# Side-chain edits to a nanobody designed against a bacterial glycosyltransferase

The starting design is a 115-residue nanobody (VHH) that sits against a helix and neighbouring loops of 4,4'-diaponeurosporenoate glycosyltransferase from Microbacteriaceae. Every structure and outcome described here is a computational prediction, not a measurement.

Target sequence: MSDSAQIELVGVVMPVRNEAALLPRALDALAESMAQARESTGVELRLLVVDDASSDGSADIAAARAGVELLRSSARSVGAARALGAAALLDGRAPERVWIASTDGDSAVPANWVLTHLRFAAAGAEALRGSIRPDPADLTLEQLDLWGRLNPPSESHPHIHGCNLGVRGDRYLQAGGFGGEEADEDVRLVIRLTAIGARVLSTDSAPVLTSARTHGRTPDGFARYVRTALEGA

Starting nanobody: QVQLVESGGGLVQAGGSLRLSCAASGFTYPPYIMYWYRQAPGKEREWVAAIASINGITEYADSVKGRFTISRDNAKNTVYLQMNSLKPEDTAVYYCYVQSRGDYWGQGTQVTVSA

Predicted structure:
């Protein structure tokens, strides 16, 4: 018998640093996904945007949106920003009833994103690794072709992306949560989740569109993947 | 037809070293993370180390930090575990693990550390 409780809250955590250009698209996509989930379930939904020392209009954009809870961080660390959002989400909650869904301010989730996370949680997932699609405007044709060859669609894909990651709150805490790393906090969390025996599943059912610019906002995230995997080919 | 084949186990004195290998074959996509686990007699299987293939990130269980080093050779689809300063409590069957289209475990290789 599974010991998982029914999820009562999905909290979306979005770290943001200097994403004024892409944040409106990210927030529009989330609003649609959350509306779809709200129509189909009775689960409480929260969206926590963590502004991590932006110097552009990012915080103002987030603050102006209905339904956004804005948090401030000065850490200049995507891992610390995700951890702050997760901690705020879990405060006062039974963590086994909370699903933490991570995305980024330069990413557009599909309309079925929140529902997909809930579907996998109901099926026994304690964490979910989603897939991405790079924005084709950010890549050359050669880079798009190489990306497609390295990332064929698959429900059982092996990749880990912080812009498409979900975790049940109790397992998040047991694994030690997001660290204060400047990069690779997502990979490290998934390694620790696997190490403690959490049920980590994968899906390609809700791919997130993300920026693939060579000079990304986080030096070690998807932009580094582009530099090392796609450009070095 | 995924296969993981461990090798390199054996009997060694405390303070000694061994190098384990795990050769992976049959994967459609290169494994993103490869893991080492171990299981001592009468104990549950426990995680030891992991390495991510693209960015080279490594993680270690606290009990082996500073003594064990995980590495990879992507051309051979092989992961290594260099085990130094071995202790009797490191005695276990060591398993390679990959999550891809499923959970794939090797057969294991026995490491025995004598006092």
């Amino acid at each position: 018998m599974s010991d998982s409780a029914q999820i009562e809250l999905v909290g979306v955590v979005m770290p943001v640093r200097n994403e004024a250009a892409l944040l409106p698209r990210a927030l529009d996509a989330l609003a649609e996904s959350m509306a779809q989930a709200r129509e189909s379930t009775g689960v409480e939904l929260r969206l926590l945007v963590v502004d991590d020392a932006s110097s552009d209009g990012s915080a103002d954009i987030a603050a102006a949106r209905a339904g956004v809870e804005l948090l401030r961080s000065s850490a200049r660390s995507v891992g610390a920003a995700r951890a702050l959002g997760a901690a705020a989400l879990l405060d006062g909650r039974a963590p086994e009833r909370v699903w933490i869904a991570s995305t980024d301010g330069d990413s557009a989730v599909p309309a079925n994103w929140v529902l997909t996370h809930l579907r996998f949680a109901a099926a026994g997932a304690e964490a979910l690794r989603g897939s991405i699609r790079p924005d084709p405007a950010d890549l050359t044709l050669e880079q798009l072709d190489l990306w497609g060859r390295l990332n064929p669609p698959s429900e059982s894909h092996p990749h880990i992306h912080g812009c498409n990651l979900g975790v049940r709150g109790d397992r998040y805490l047991q694994a030690g949560g997001f660290g204060g790393e400047e990069a690779d906090e997502d990979v490290r969390l998934v390694i620790r989740l696997t190490a403690i025996g959490a049920r980590v599943l994968s899906t390609d059912s809700a791919p997130v569109l993300t920026s693939a610019r060579t000079h990304g906002r986080t030096p070690d995230g998807f932009a580094r993947y582009v530099r090392t995997a796609l450009e070095g080919a | 037809q995924v296969q993981l084949v461990e090798s390199g186990g054996g009997l060694v004195q405390a303070g000694g070293s061994l190098r384990l290998s795990c050769a992976a074959s049959g994967f459609t996509y290169p494994p993103y993370i490869m893991y080492w686990y171990r299981q001592a007699p009468g104990k549950e299987r426990e995680w030891v180390a992991a390495i991510a293939s693209i960015n080279g990130i490594t993680e270690y269980a606290d009990s082996v930090k500073g003594r064990f080093t995980i590495s990879r050779d992507n051309a051979k689809n092989t992961v290594y575990l260099q085990m130094n300063s071995l202790k009797p409590e490191d005695t276990a069957v060591y398993y390679c693990y990959v999550q891809s289209r499923g959970d794939y475990w090797g057969q294991g290789t026995q490491v025995t550390v004598s006092a």

Residues are numbered sequentially along each chain, not by an antibody scheme. On the target helix, I191 is surrounded by the binder's I33, Y35, A50 and E59. Binder Y35 and Y37 hydrogen-bond to target T194, and binder W47 covers target A195. From CDR2, I57 lies against target D184, V187 and R188, while E59 forms a salt bridge with R188. CDR1 meets the target between P152 and I160, and CDR3 reaches target S156 and the strand residue V200.

1. The first mutant carries A50→K in CDR2, where the alanine's methyl group rests against target I191. It is a poorer predicted binder than the starting design, which is retained. The mutant cannot be placed on the target with confidence. A long, charged lysine probably fits badly into a small space beside a hydrophobic side chain.

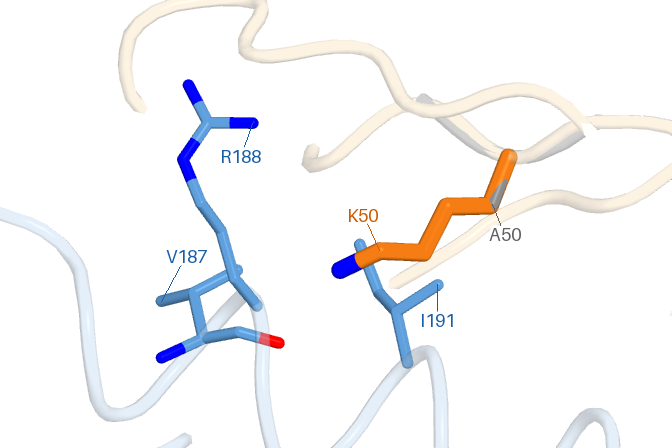
A50→K, with the mutant laid onto the earlier design's pose, showing the old side chain in gray, the new one in orange and target V187, R188 and I191 in blue. In every panel, a dashed line is a polar contact in that particular model; the text follows the consensus of the predictions, so the two can differ.

2. The edit Y32→L replaces a CDR1 tyrosine that lies against target P158, H159 and I160. The result is a large predicted loss, and the tyrosine stays. No reliable binding pose emerges. Leucine is hydrophobic but has neither a flat ring nor a hydroxyl, which suggests that hydrophobicity alone does not satisfy this target loop.

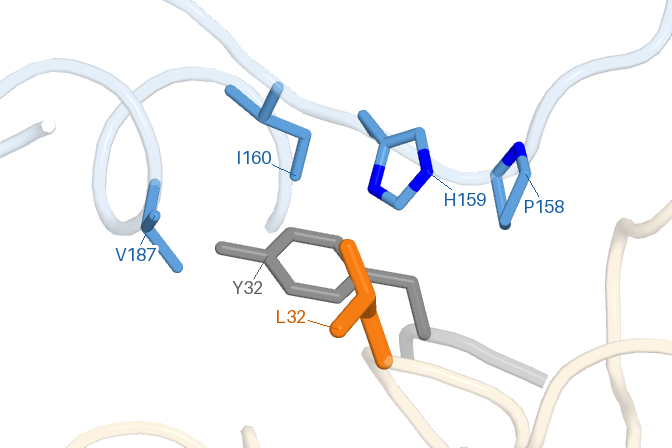
Y32→L, shown with target P158, H159, I160 and V187.

3. In CDR3, R101→S shortens an arginine that leans on target S156. Predicted binding is essentially unchanged, and the edit is not kept. The serine only grazes S156, so the arginine's contact appears to bring little net benefit.

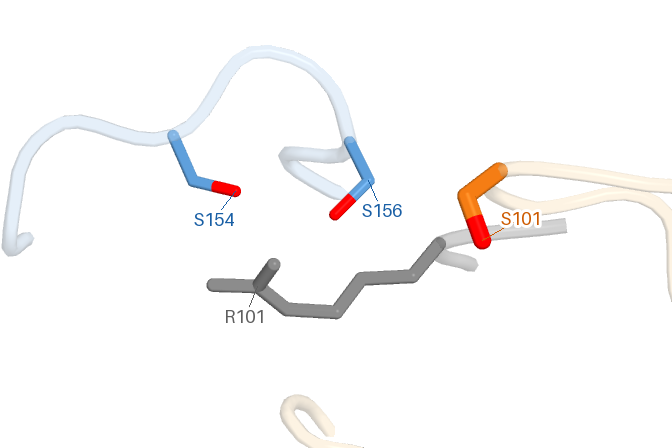
R101→S, shown with target S154 and S156.

4. Binder Q99, also in CDR3, hydrogen-bonds to the backbone of target V200, and this mutant carries Q99→V. It is far inferior by the score and is discarded. Its position on the target is uncertain. A valine side chain cannot form hydrogen bonds, so the edit may leave a polar backbone group on the target strand without a partner.

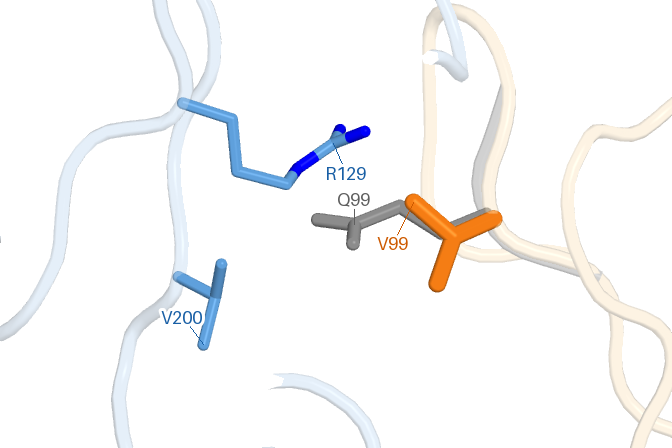
Q99→V, with the mutant laid onto the earlier design's pose, near target R129 and V200.

5. The edit Y29→T removes a CDR1 ring that touches target P152 and S154. The mutant performs about as well in silico as the starting design, which remains the best design so far. T29 makes no persistent contact with the target, implying that the tyrosine's contacts are dispensable in this setting.

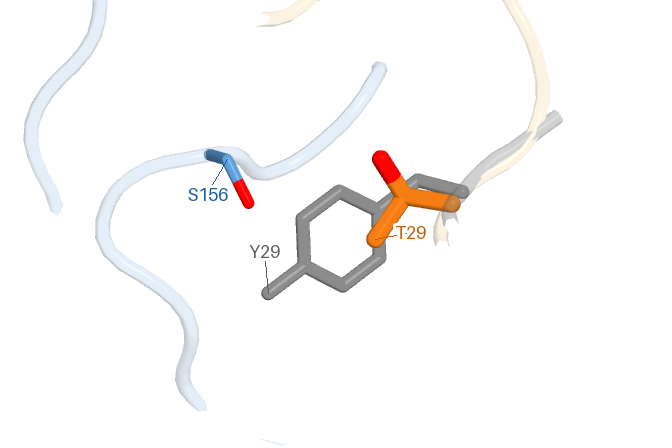
Y29→T, with the old binder laid onto the new pose, near target S156.

6. At the base of CDR3, Y97→R puts a positive charge in place of a tyrosine that only brushes target T194. There is no clear predicted gain or loss, and Y97 is retained. The arginine's contact with T194 is just as marginal, so the position is probably too peripheral for this exchange to matter.

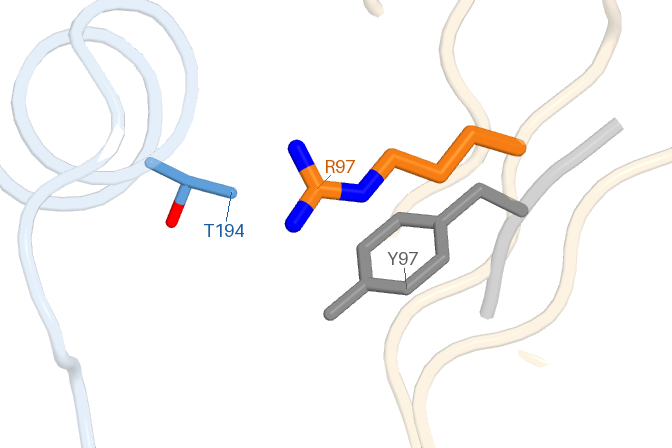
Y97→R, shown with target T194.

7. The CDR2 edit T58→W enlarges a residue whose backbone hydrogen-bonds to target R188. The mutant is about level by the score and is not carried forward. W58 makes the same bond. Because the interaction runs through the binder's main chain, it can plausibly survive even a large change of side chain.

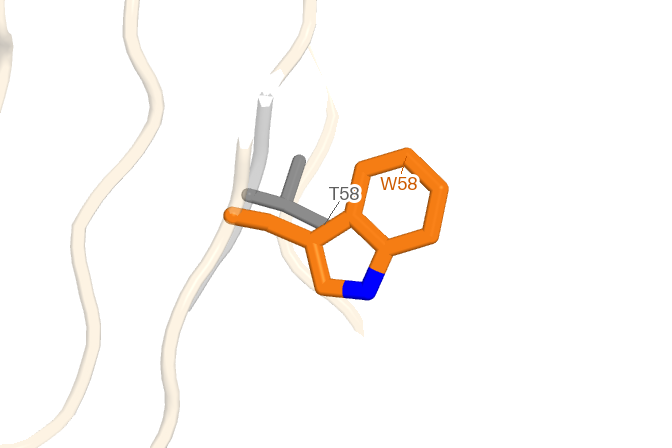
T58→W, with no target residue close enough to be drawn.

8. With I54→L, a CDR2 isoleucine resting on target Y225 is exchanged for its isomer. Predicted binding stays much the same, and I54 remains. The differently branched leucine has no stable contact with the target, which suggests that the contact with Y225 contributes little.

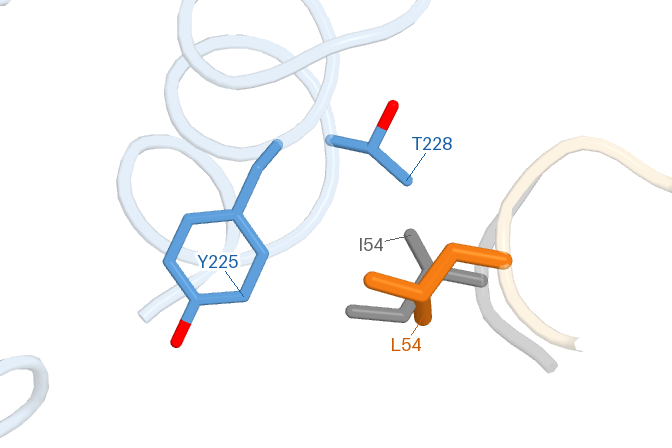
I54→L, shown with target Y225 and T228.

9. The edit Q99→Y puts an aromatic residue in place of the glutamine that bonds to the backbone of target V200. This mutant underperforms in silico and is set aside. No dependable pose is found for it. Tyrosine, unlike valine, has a hydrogen-bonding side chain, but its bulky, rigid ring probably cannot bring the hydroxyl to where the glutamine amide sits.

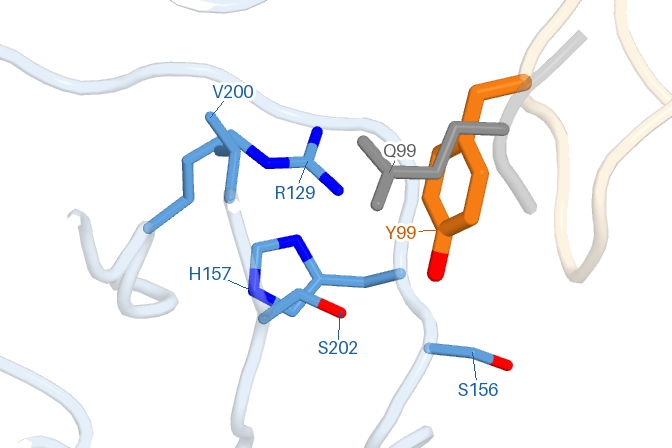
Q99→Y, shown with target R129, S156, H157, V200 and S202.

10. In CDR1, P31→S replaces a proline that has no lasting contact with the target. Predicted binding is improved, and the mutant becomes the best design so far. S31 hydrogen-bonds to target H159, while the neighbouring binder Y32 loses its contacts with target P158 and I160. The gain may come from the new bond, from the freedom the loop acquires without the proline, or from both.

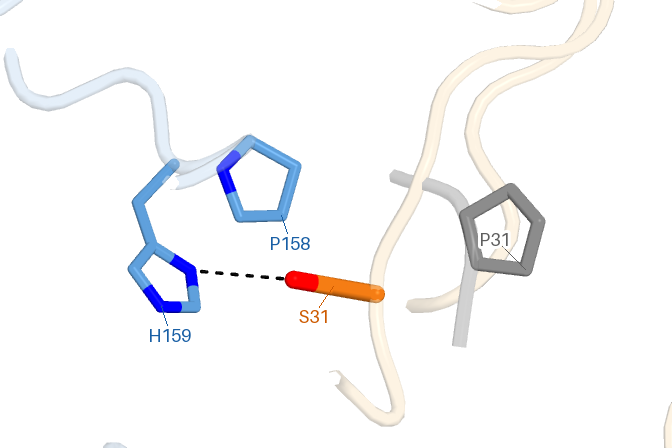
P31→S, with the old binder laid onto the new pose, near target P158 and H159.

11. The edit Y29→F removes a hydroxyl from the design carrying S31, in which binder Y29 hydrogen-bonds to the backbone of target P152 and lies against P152, H157, P158 and H159. The mutant outperforms that design in silico, so both edits are carried forward. F29 has no consistent target contact, but binder S31 and Y32 now settle against target P158. Elsewhere, binder N55 loses its hydrogen bond to target D184. Releasing position 29 may let the rest of CDR1 sit better on the target loop, although the contacts alone do not explain why the trade is favourable.

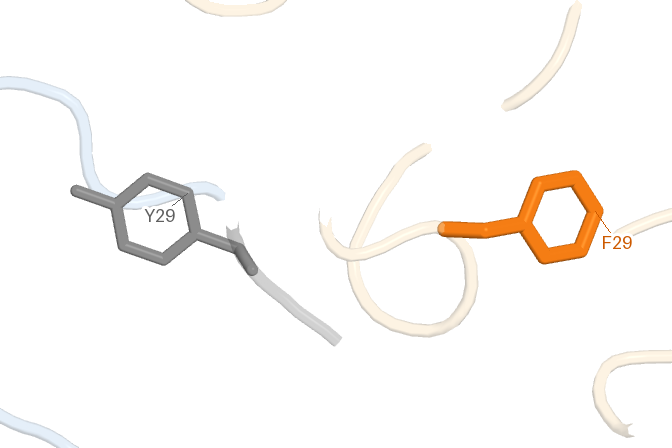
Y29→F, with the old binder laid onto the new pose and no target residue close enough to be drawn.

12. Binder Y35 lies across target I191 and T194 and hydrogen-bonds to the latter; the next mutant carries Y35→T. Predicted binding is sharply reduced relative to the best design so far, and the edit is rejected. The complex is no longer modelled with confidence. Threonine retains a hydroxyl but is probably too short either to reach T194 or to cover the helix as the ring does.

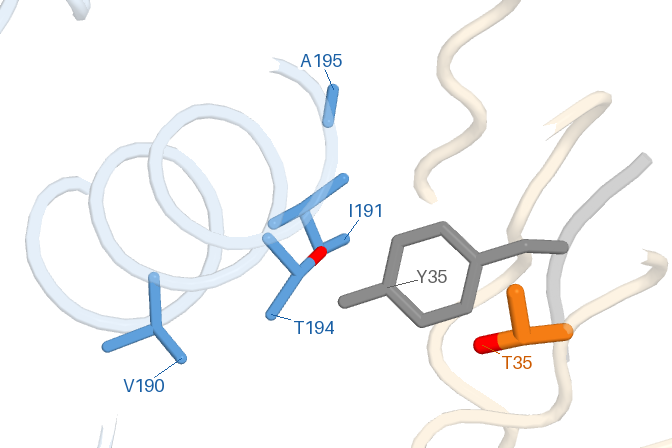
Y35→T, shown with target V190, I191, T194 and A195.

13. The edit Q99→S substitutes a small polar residue for the glutamine bonded to the backbone of target V200. The mutant is inferior by the score, so Q99 stays. S99 makes no sustained contact with the target. Taken with the valine and tyrosine mutants, this suggests that the site needs a hydrogen-bonding group on a flexible side chain of about glutamine's length.

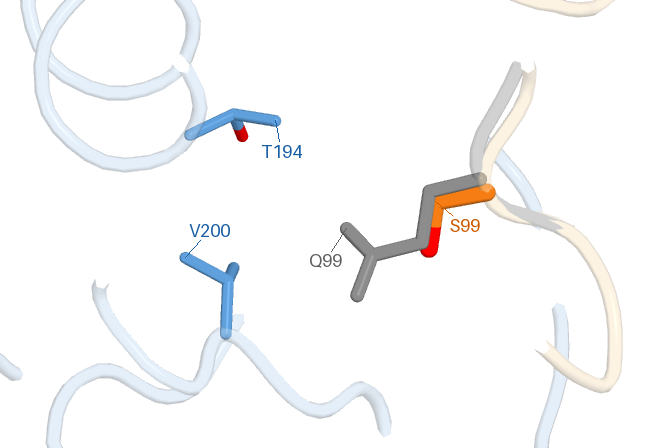
Q99→S, shown with target T194 and V200.

14. With R101→D, the charge of the CDR3 residue lying against target S156 is reversed. The mutant is a better predicted binder than the best design so far, and the edit is kept. D101 makes only glancing contact with S156, so its contacts do not account for the gain. Since serine here made no clear difference, the negative charge may matter more than the removal of arginine, perhaps through longer-range electrostatics. The comparison is imperfect, however, because the serine mutant lacks the two CDR1 edits.

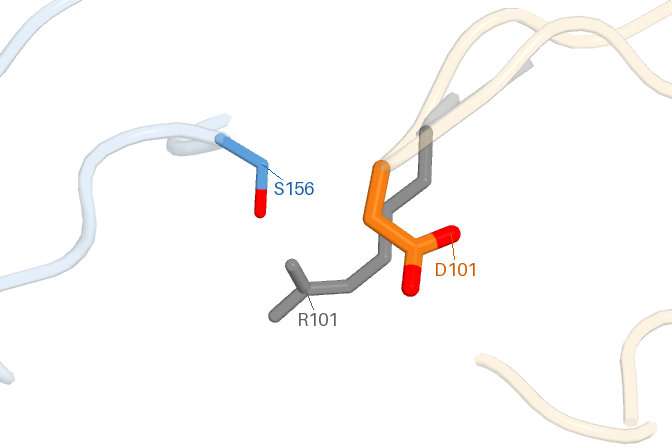
R101→D, shown with target S156.

The best design overall combines P31→S, Y29→F and R101→D. It is a far better predicted binder than the starting nanobody, and its interface is modelled with confidence.

Final nanobody: QVQLVESGGGLVQAGGSLRLSCAASGFTFPSYIMYWYRQAPGKEREWVAAIASINGITEYADSVKGRFTISRDNAKNTVYLQMNSLKPEDTAVYYCYVQSDGDYWGQGTQVTVSA

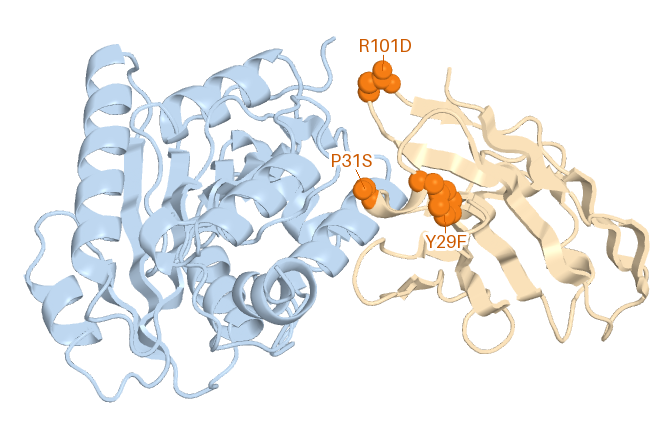
The whole final complex, with the target in pale blue, the binder in pale orange and the side chains changed by Y29→F, P31→S and R101→D as orange spheres.

The predictions favour a binder that covers the target helix from V187 to A195 with nonpolar surface and well-placed polar groups. Around target I191, this means a hydrophobic I33, a small residue at position 50, and a tyrosine at position 35 that also bonds to target T194. Binder Y37, W47 and I57 complete this face, along with E59, which in the final model forms salt bridges with both target R188 and R192. These four residues and I33 are never edited, so their importance is inferred from contacts alone.

Beside the helix, the predictions favour glutamine at binder position 99 to reach the backbone of target V200, and tyrosine at position 32, which in the final model rests on target P158 and bonds to the backbone of target S156. Serine is preferred to proline at binder position 31, where it also ends up against P158, without its earlier bond to H159. With that serine in place, phenylalanine at 29 and aspartate at 101 are favoured despite having little direct contact, while binder positions 54, 58 and 97 are indifferent to the edits tried. The changes to avoid, on this computed evidence, are a long, charged residue at position 50, a smaller non-aromatic residue at 32 or 35, and a short or bulky replacement for Q99.